Side-chain swaps in a nanobody against an MmcQ/YjbR family protein

A helix methionine, flanked by acidic residues, was the centerpiece of this site on an MmcQ/YjbR family DNA-binding protein from Caulobacteraceae. Every structure and binding effect below was a computed estimate, plausible but never measured.

Target: MTHDEVRALLLSFPGVEDGVSYGEPSFKVAGKFFTWMRPALDDTIVVHLDNLDERELLIEMDPATFHFTDHYRDHPIVLARIASVDPVWLRAALEKRWRRIAPKKLSKAHPDLIGAGSGA

Starting nanobody: QLQLVESGGGLVQAGGSLRLSCTASGRTLMMGWFRQGPGKEREFVARILGFRGSTYYADSVKGRFTISRDNAKNTLYLQMNSLKSEDTAVYYCAAIYLDEARGGKISYSWGKGTRVTVSS

Structure prediction before any mutation:
Amino acid sequence: MTHDEVRALLLSFPGVEDGVSYGEPSFKVAGKFFTWMRPALDDTIVVHLDNLDERELLIEMDPATFHFTDHYRDHPIVLARIASVDPVWLRAALEKRWRRIAPKKLSKAHPDLIGAGSGA
Amino acid sequence: QLQLVESGGGLVQAGGSLRLSCTASGRTLMMGWFRQGPGKEREFVARILGFRGSTYYADSVKGRFTISRDNAKNTLYLQMNSLKSEDTAVYYCAAIYLDEARGGKISYSWGKGTRVTVSS
């Protein structure tokens, strides 16, 4: 994906607003941190995961796309290189994060963002 | 649950060739080949993305192995040329997919593997 494609995907989620954190593009939903793009970390996007085992699996299966730095070692977060990340995977991962942090009124108003089952 | 079935393993002389196949029971976002040699940890060999057919290879196999897929048959291939004794391993097919029975949840599947033995 290109930088503009990733940015457009992030802004397609209801209530997402762009900003800057530490000089890099960041995104919030209702004042809560959603994620950020990390050009300085090998042109990646931060992706929140369920656990560290999922991170290890992603890195094993697609090491060209997924990695982490020591800063994220103990956090269930993977860095996904935007040049090689699958757009369908990324949207599914971002939707899970969005539903976790969005206000309940907002998330209940959008039960199906991309045709993937939510609340099933 | 996505099913992955490998085939095409066997005994081959060094310098020879083999073609591995892996059939998936459904659509995938990414498919790849991995291998585990005697007394070694499982390692990445190659992967192909579903959305653009983008390929990536481990340095140890680049120029000798070719990954490809037939989307109509949900089948992944690994053409292995110029085989070396170091290529002796169990070769595993793996995939990332969205599990439609679980509302499009990001899911991971591994095959049982196919054995490749390269004799000198």
């Amino acid at each position: 994906m290109t930088h503009d494609e990733v940015r457009a995907l992030l802004l397609s989620f209801p209530g997402v607003e762009d900003g800057v954190s530490y000089g890099e593009p960041s995104f919030k939903v209702a004042g809560k941190f959603f994620t950020w793009m990390r050009p300085a970390l090998d042109d990646t996007i931060v992706v929140h995961l369920d656990n560290l085992d999922e991170r290890e699996l992603l890195i094993e299966m697609d090491p060209a796309t997924f990695h982490f730095t020591d800063h994220y070692r103990d956090h269930p977060i993977v860095l996904a290189r935007i040049a090689s990340v699958d757009p369908v995977w990324l949207r599914a991962a971002l939707e899970k994060r969005w539903r976790r942090i969005a206000p309940k009124k907002l998330s209940k108003a959008h039960p199906d963002l991309i045709g993937a089952g939510s609340g099933a | 649950q996505l099913q992955l079935v490998e085939s095409g393993g066997g005994l081959v002389q060094a310098g020879g060739s083999l073609r591995l196949s892996c059939t998936a029971s459904g659509r995938t976002l990414m498919m790849g080949w991995f291998r585990q040699g005697p007394g070694k940890e499982r390692e990445f060999v190659a992967r192909i993305l579903g959305f653009r057919g983008s390929t990536y290879y481990a340095d140890s196999v680049k120029g000798r192995f070719t990954i490809s897929r037939d989307n109509a048959k949900n089948t992944l291939y690994l053409q292995m040329n110029s085989l070396k004794s170091e290529d002796t391993a169990v070769y595993y097919c793996a995939a990332i997919y969205l599990d439609e029975a679980r509302g499009g949840k990001i899911s991971y599947s591994w095959g049982k593997g196919t054995r490749v033995t390269v004799s000198s």

Numbering ran sequentially along each chain, not by an antibody scheme. At the start, binder M30, F34 and I96 surrounded that methionine, target M61, while binder R42 and R47 formed salt bridges with its neighbors E60 and D62. Binder Y108 and W110 covered target L57, and binder L29, L98 and I106 lay along the target helix bearing W89.

1. L49R+K105A was predicted to strengthen binding. Binder L49 had only grazed target D62, whereas R49 formed a salt bridge with it and a hydrogen bond to target T65. Binder M30, F34 and F44 also gained packing. Position 105 made no lasting contact either way, so the arginine seemed the likelier contributor, though it was not tested alone. Both swaps were kept.

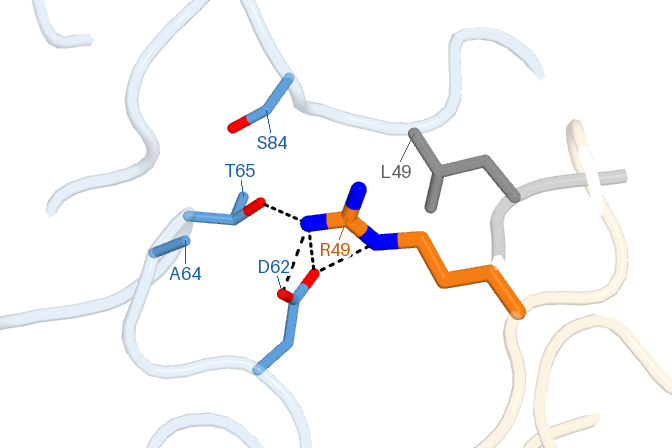
L49R beside target D62 and T65, with the old side chain gray, the new one orange and target residues blue. Here and below, any dashes link polar atoms that lie close in one sampled model; the text counts only contacts that most of the models share.

2. G32M+E100W sent computed binding sharply down from the best design so far, and the nanobody could not be placed reliably. Binder G32 had sat just within reach of target M61, while binder E100 had no regular partner. Crowding near M61 was one possible cause.

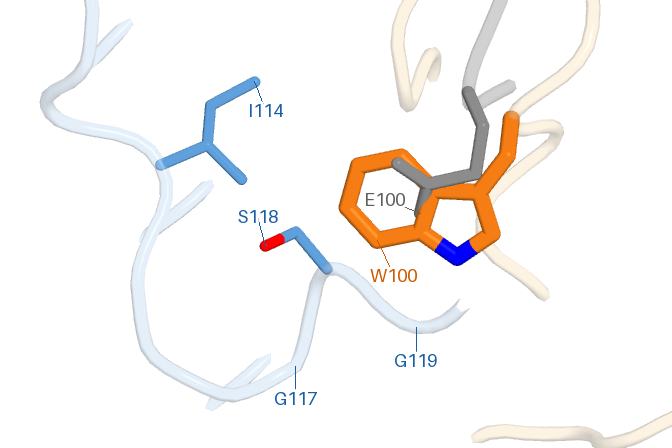
E100W with target I114, G117, S118 and G119.

3. L29N+F51I was computed to be very unfavorable, with no dependable bound arrangement. Binder L29 had rested against target V88 and W89, and binder F51 against target D86 and P87. A polar amide and a smaller hydrophobe may have covered that surface poorly.

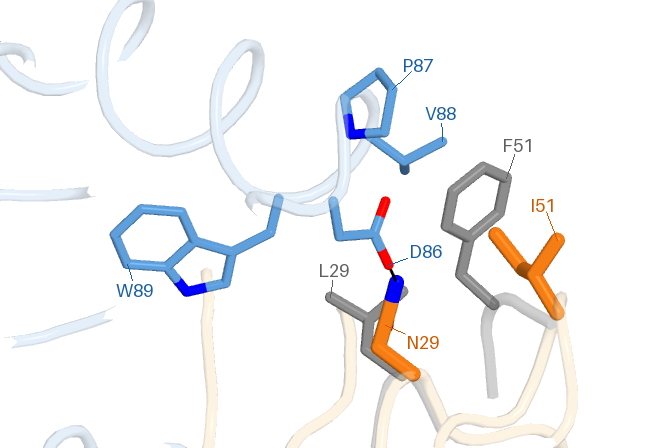
L29N+F51I near target D86, P87, V88 and W89.

4. G50V+I106P sent computed binding sharply up. Binder P106 touched target W89, A92 and A93 just as isoleucine had, and position 50 stayed out of steady contact. Binder L98 reached target A92, and binder R102 paired with target D50, though it also approached the like-charged K96. Binder Y108 lost its hydrogen bond to target E54. These mixed changes hardly explained so large a gain; proline may have stiffened the loop in a useful shape. This mutant became the best design so far.

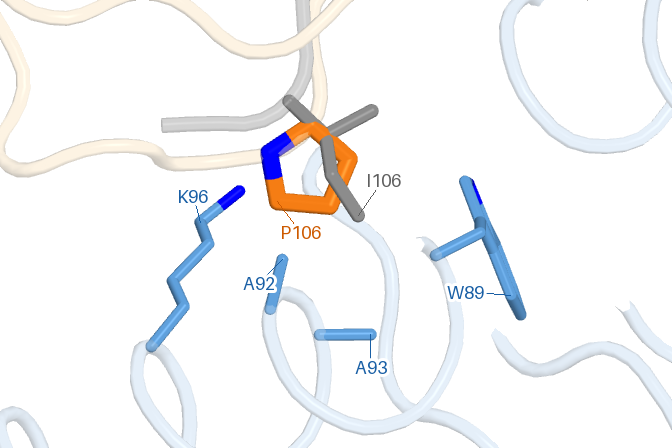
I106P against target W89, A92, A93 and K96.

5. L29K+M30R was predicted to weaken binding greatly, and no trustworthy complex emerged. Binder L29 had contacted target W89, and binder M30 target M61 and D62. Burying positive charges against that largely nonpolar patch was presumably costly.

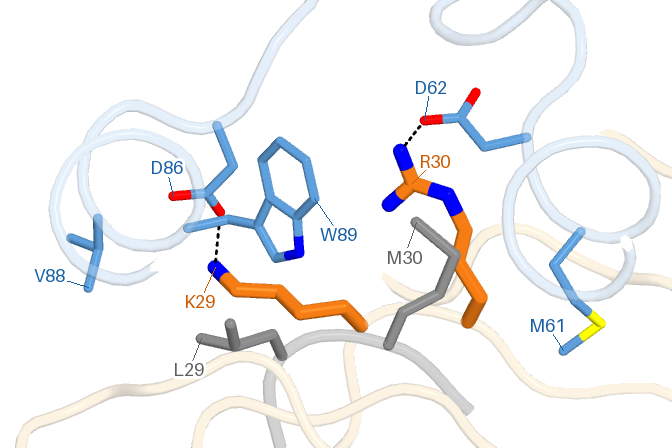
L29K+M30R near target M61, D62, D86 and W89.

6. With R47W+Y56K, computed binding fell steeply. Binder W47 retained the arginine's hydrogen bond to the target M61 backbone but could not replace its salt bridge to D62. Binder K56 still met target P63, now without an aromatic ring. Either loss could have mattered.

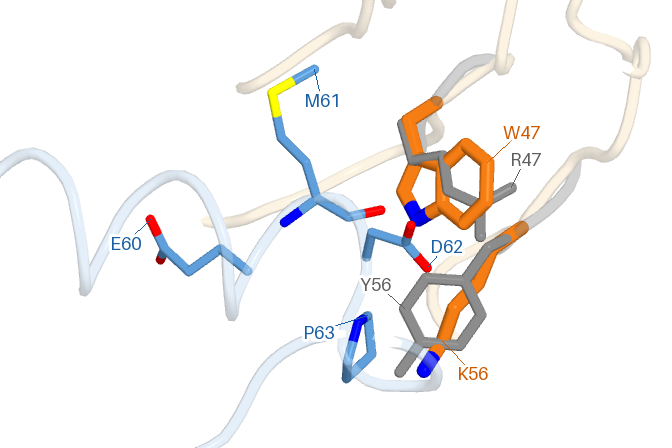
R47W+Y56K beside target E60, M61, D62 and P63.

7. L29N+M30R was computed to be strongly unfavorable. Binder N29 let go of target W89, while binder R30 added a salt bridge to target D62 and a hydrogen bond to the M61 backbone. The nanobody shifted, however, and its R42 and R47 lost their own salt bridges. The new ion pair apparently came at the expense of established ones.

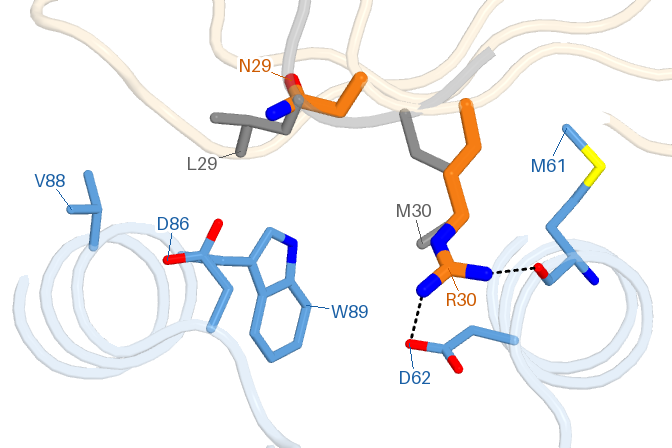
L29N+M30R with target M61, D62, V88 and W89.

8. I96F+P106D left predicted binding about the same. Binder F96 extended beyond target M61 to L57 and L58. Binder D106 gave up target A92 and sat near the acidic E54, but gained a salt bridge and a backbone hydrogen bond with target K96. Gains and costs may have cancelled, and neither swap was kept.

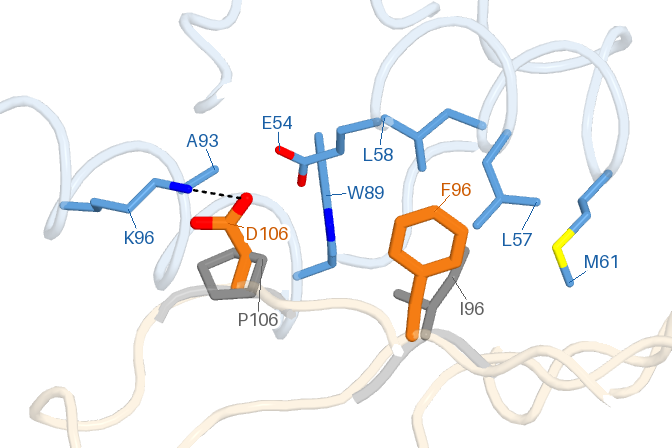
I96F+P106D among target E54, L57, M61, W89 and K96.

9. A large drop in computed binding followed R49N+Y108L. Binder N49 lost the arginine's links to target D62 and T65. Binder L108 still touched target E54, L57 and L58, though leucine offers less surface than tyrosine. The blame could not be divided between the swaps.

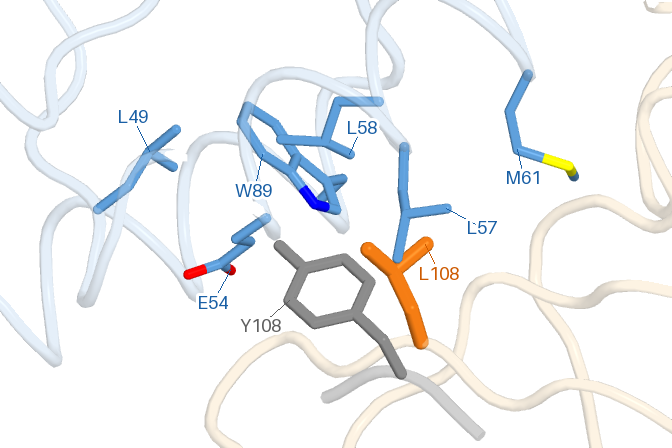
Y108L against target E54, L57 and L58.

10. I96F+P106M was predicted to weaken binding severely. Binder F96 made the same contacts as in mutant 8, which differed only at position 106. Binder M106 held target W89 and made a backbone hydrogen bond to K96, but lost A92 and A93. Binder L98 and R102 also parted from target A92 and D50, respectively. Methionine seemingly disturbed the loop without aspartate's compensating salt bridge.

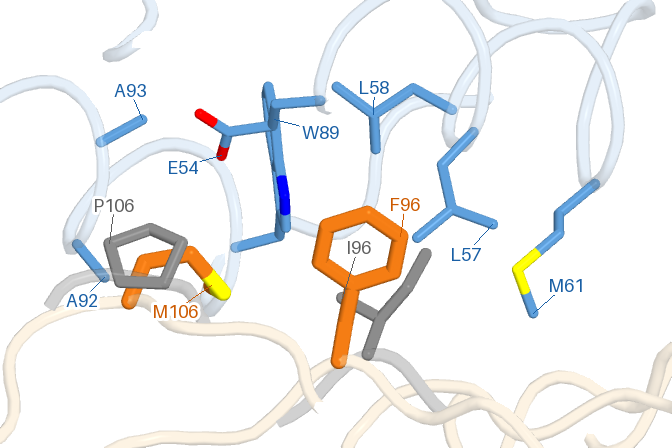
I96F+P106M among target L57, M61, W89, A92 and A93.

11. For M30F+G104I, computed binding went far down. Binder F30 kept target D62 but traded M61 for D86. Binder I104 reached target I114, where glycine had only skimmed A92. The rigid ring may have fitted beside M61 less well than flexible methionine.

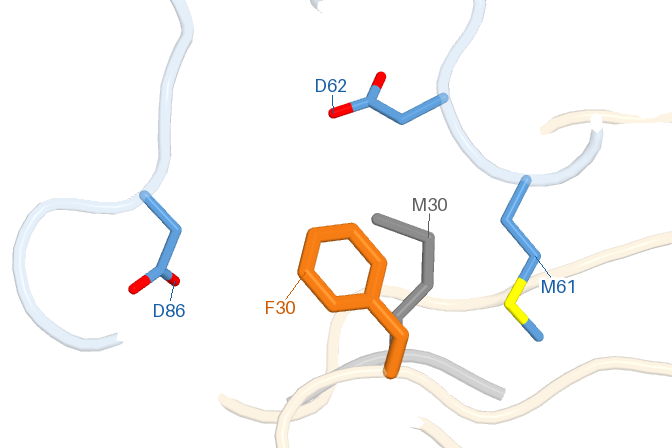
M30F near target M61, D62 and D86.

12. Y56F+G104A was computed to be roughly neutral and was not carried forward. Binder F56 lay on target P63 as tyrosine had, suggesting that the hydroxyl was dispensable. Binder A104, like glycine, only brushed target A92.

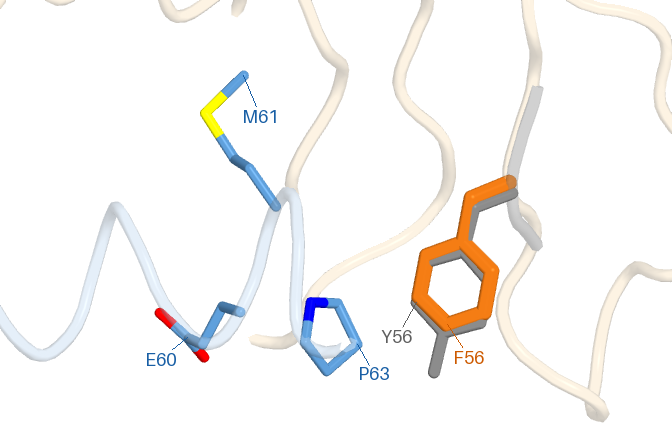
Y56F beside target E60, M61 and P63.

13. M30H+Y56W was predicted to weaken binding. Binder H30 left target M61 and D62 to hydrogen-bond with D86, and binder W56 no longer held target P63. New polar contacts, including a salt bridge from binder R42 to target E56, apparently did not repay the lost packing.

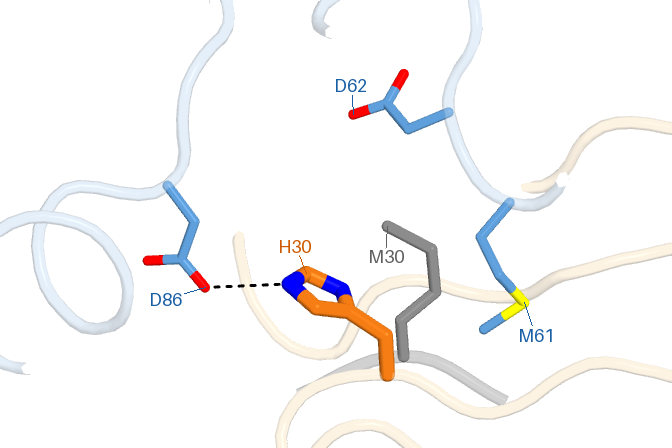
M30H with target M61, D62 and D86.

14. G104V+P106Y lowered computed binding substantially. Binder V104 found no stable partner. Binder Y106 gained a hydrogen bond to target E54 and contact with K96, but both it and binder L98 lost target A92. The bulky ring may have lifted the loop off that part of the helix.

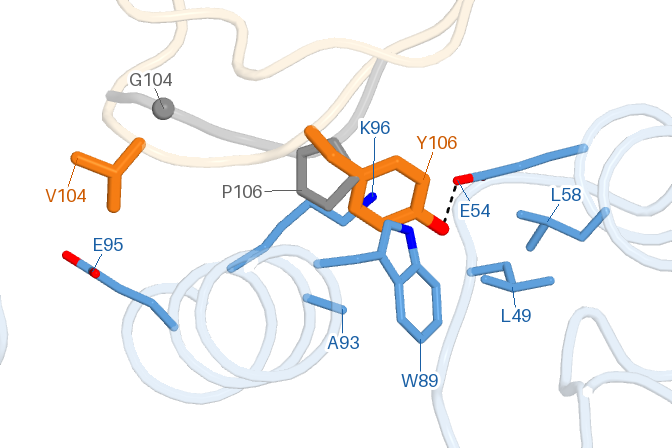
G104V+P106Y near target E54, W89, A93 and K96.

15. Predicted binding hardly moved with Y56F+G103F, so neither swap was retained. Binder F56 again preserved the contact with target P63. Where glycine had made only glancing contacts, binder F103 leaned on target I114 and G115 and formed a backbone hydrogen bond with R99, to no evident benefit.

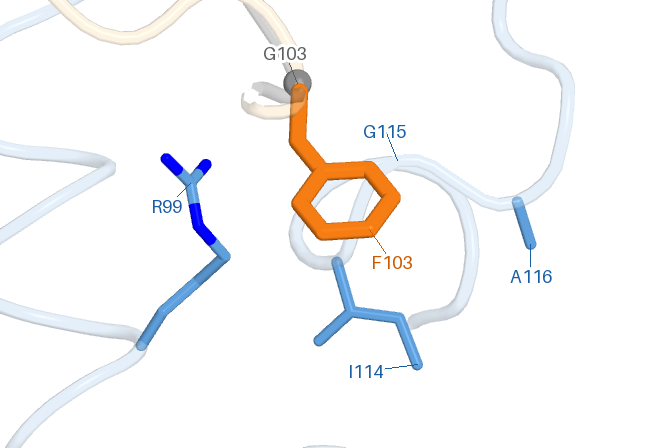
G103F beside target R99, I114, G115 and A116.

16. P106N+Y108R was computed to be highly unfavorable. Binder N106 hydrogen-bonded to target W89 but abandoned A92 and A93, while binder R108 kept target L57 and lost E54 and L58. Binder F44 disengaged, and binder R102 lost its salt bridge. Thinner coverage of both target helices was a plausible cause.

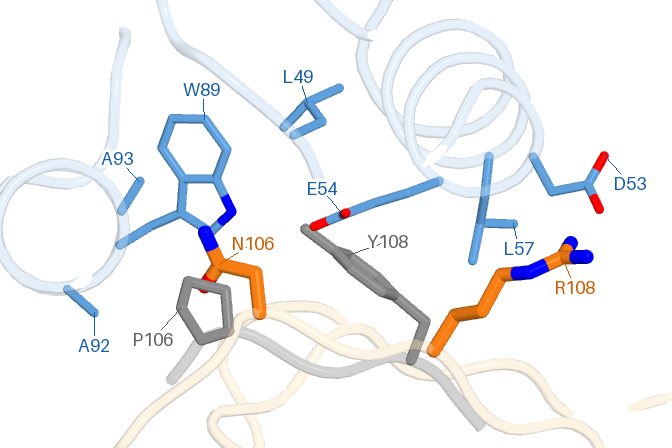
P106N+Y108R among target E54, L57, W89, A92 and A93.

17. R49H+G103Q made little difference to computed binding and was not kept. Binder H49 replaced the arginine's salt bridge and T65 contact with a hydrogen bond to target D62, and binder Q103 hydrogen-bonded to target R99. A polar link to D62 may have sufficed, or the glutamine may have offset a loss.

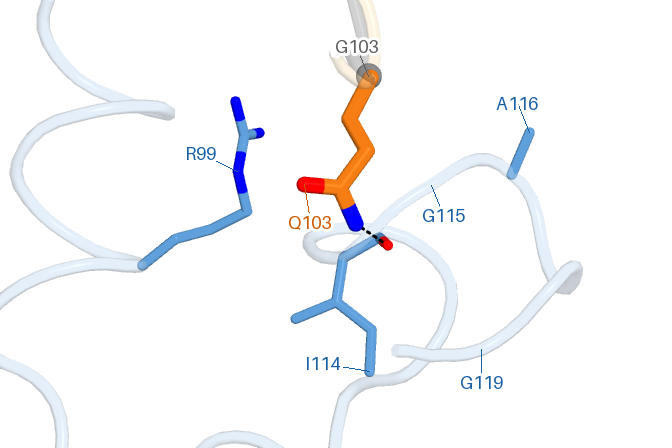
G103Q near target R99, I114, G115 and A116.

18. E100D+S107D left predicted binding essentially level, and the best design so far stood. Neither binder position engaged the target consistently, before or after. Elsewhere, binder I96 picked up target L57 and L58, while binder R42 lost its salt bridge to target E60.

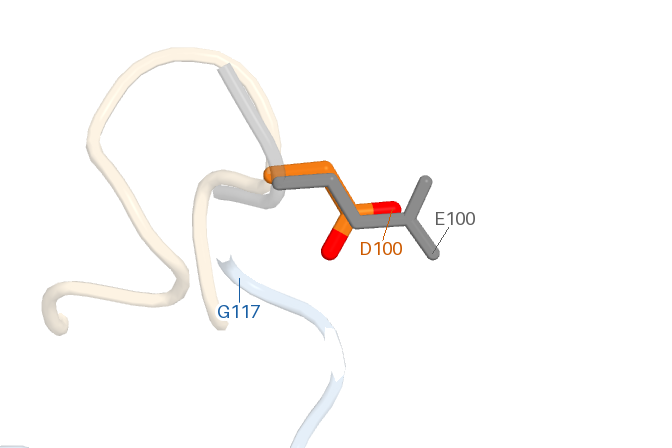
E100D with target G117.

19. G103L+P106F was predicted to weaken binding drastically, leaving no credible placement of the nanobody. Phenylalanine may have been too large for the spot binder P106 had filled against target W89, A92 and A93, although a role for the leucine could not be excluded.

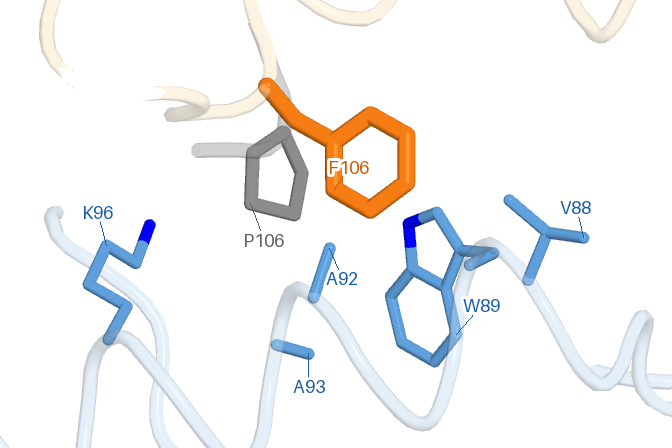
P106F near target V88, W89, A92, A93 and K96.

The best design overall was mutant 4, which carried L49R+G50V+K105A+I106P. It was predicted to bind far more strongly than the start, with a confidently modelled interface.

Final nanobody: QLQLVESGGGLVQAGGSLRLSCTASGRTLMMGWFRQGPGKEREFVARIRVFRGSTYYADSVKGRFTISRDNAKNTLYLQMNSLKSEDTAVYYCAAIYLDEARGGAPSYSWGKGTRVTVSS

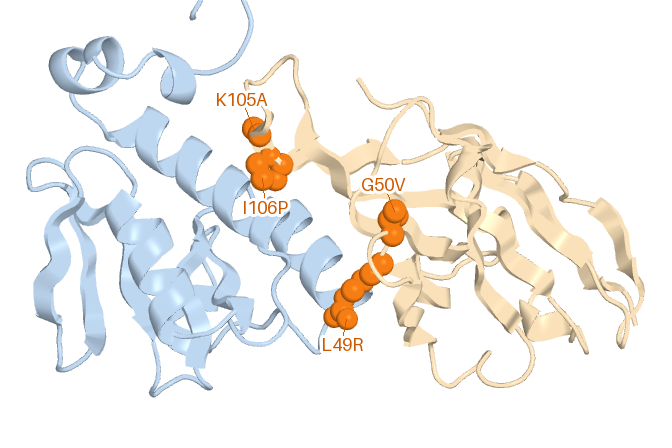
The whole final complex, with the target pale blue, the binder pale orange and side chains differing from the start as orange spheres.

Taken together, the predictions favored a nonpolar cradle for target M61, built from binder M30, F34, F44 and I96. Around it, binder R42 paired with target E60, and binder R47 and R49 with target D62, although histidine was tolerated at 49 in one pairing. Aromatic binder Y108 and W110 covered target L57, and either tyrosine or phenylalanine at binder 56 suited target P63. On the other target helix, the predictions favored binder L29 against W89 and a compact P106 over W89, A92 and A93. Aspartate, reaching target K96, was the only replacement for that proline to hold level, and it was tried only alongside I96F.

The swaps to avoid, judged mostly from pairs, were polar or charged residues at binder 29, replacements for M30, bulky side chains or asparagine at 106, loss of the ring at 56 or 108, and loss of the polar links from 47 and 49 to target D62. Extra contacts near the target's C-terminal tail brought no predicted gain, and new hydrogen bonds seldom made up for lost packing.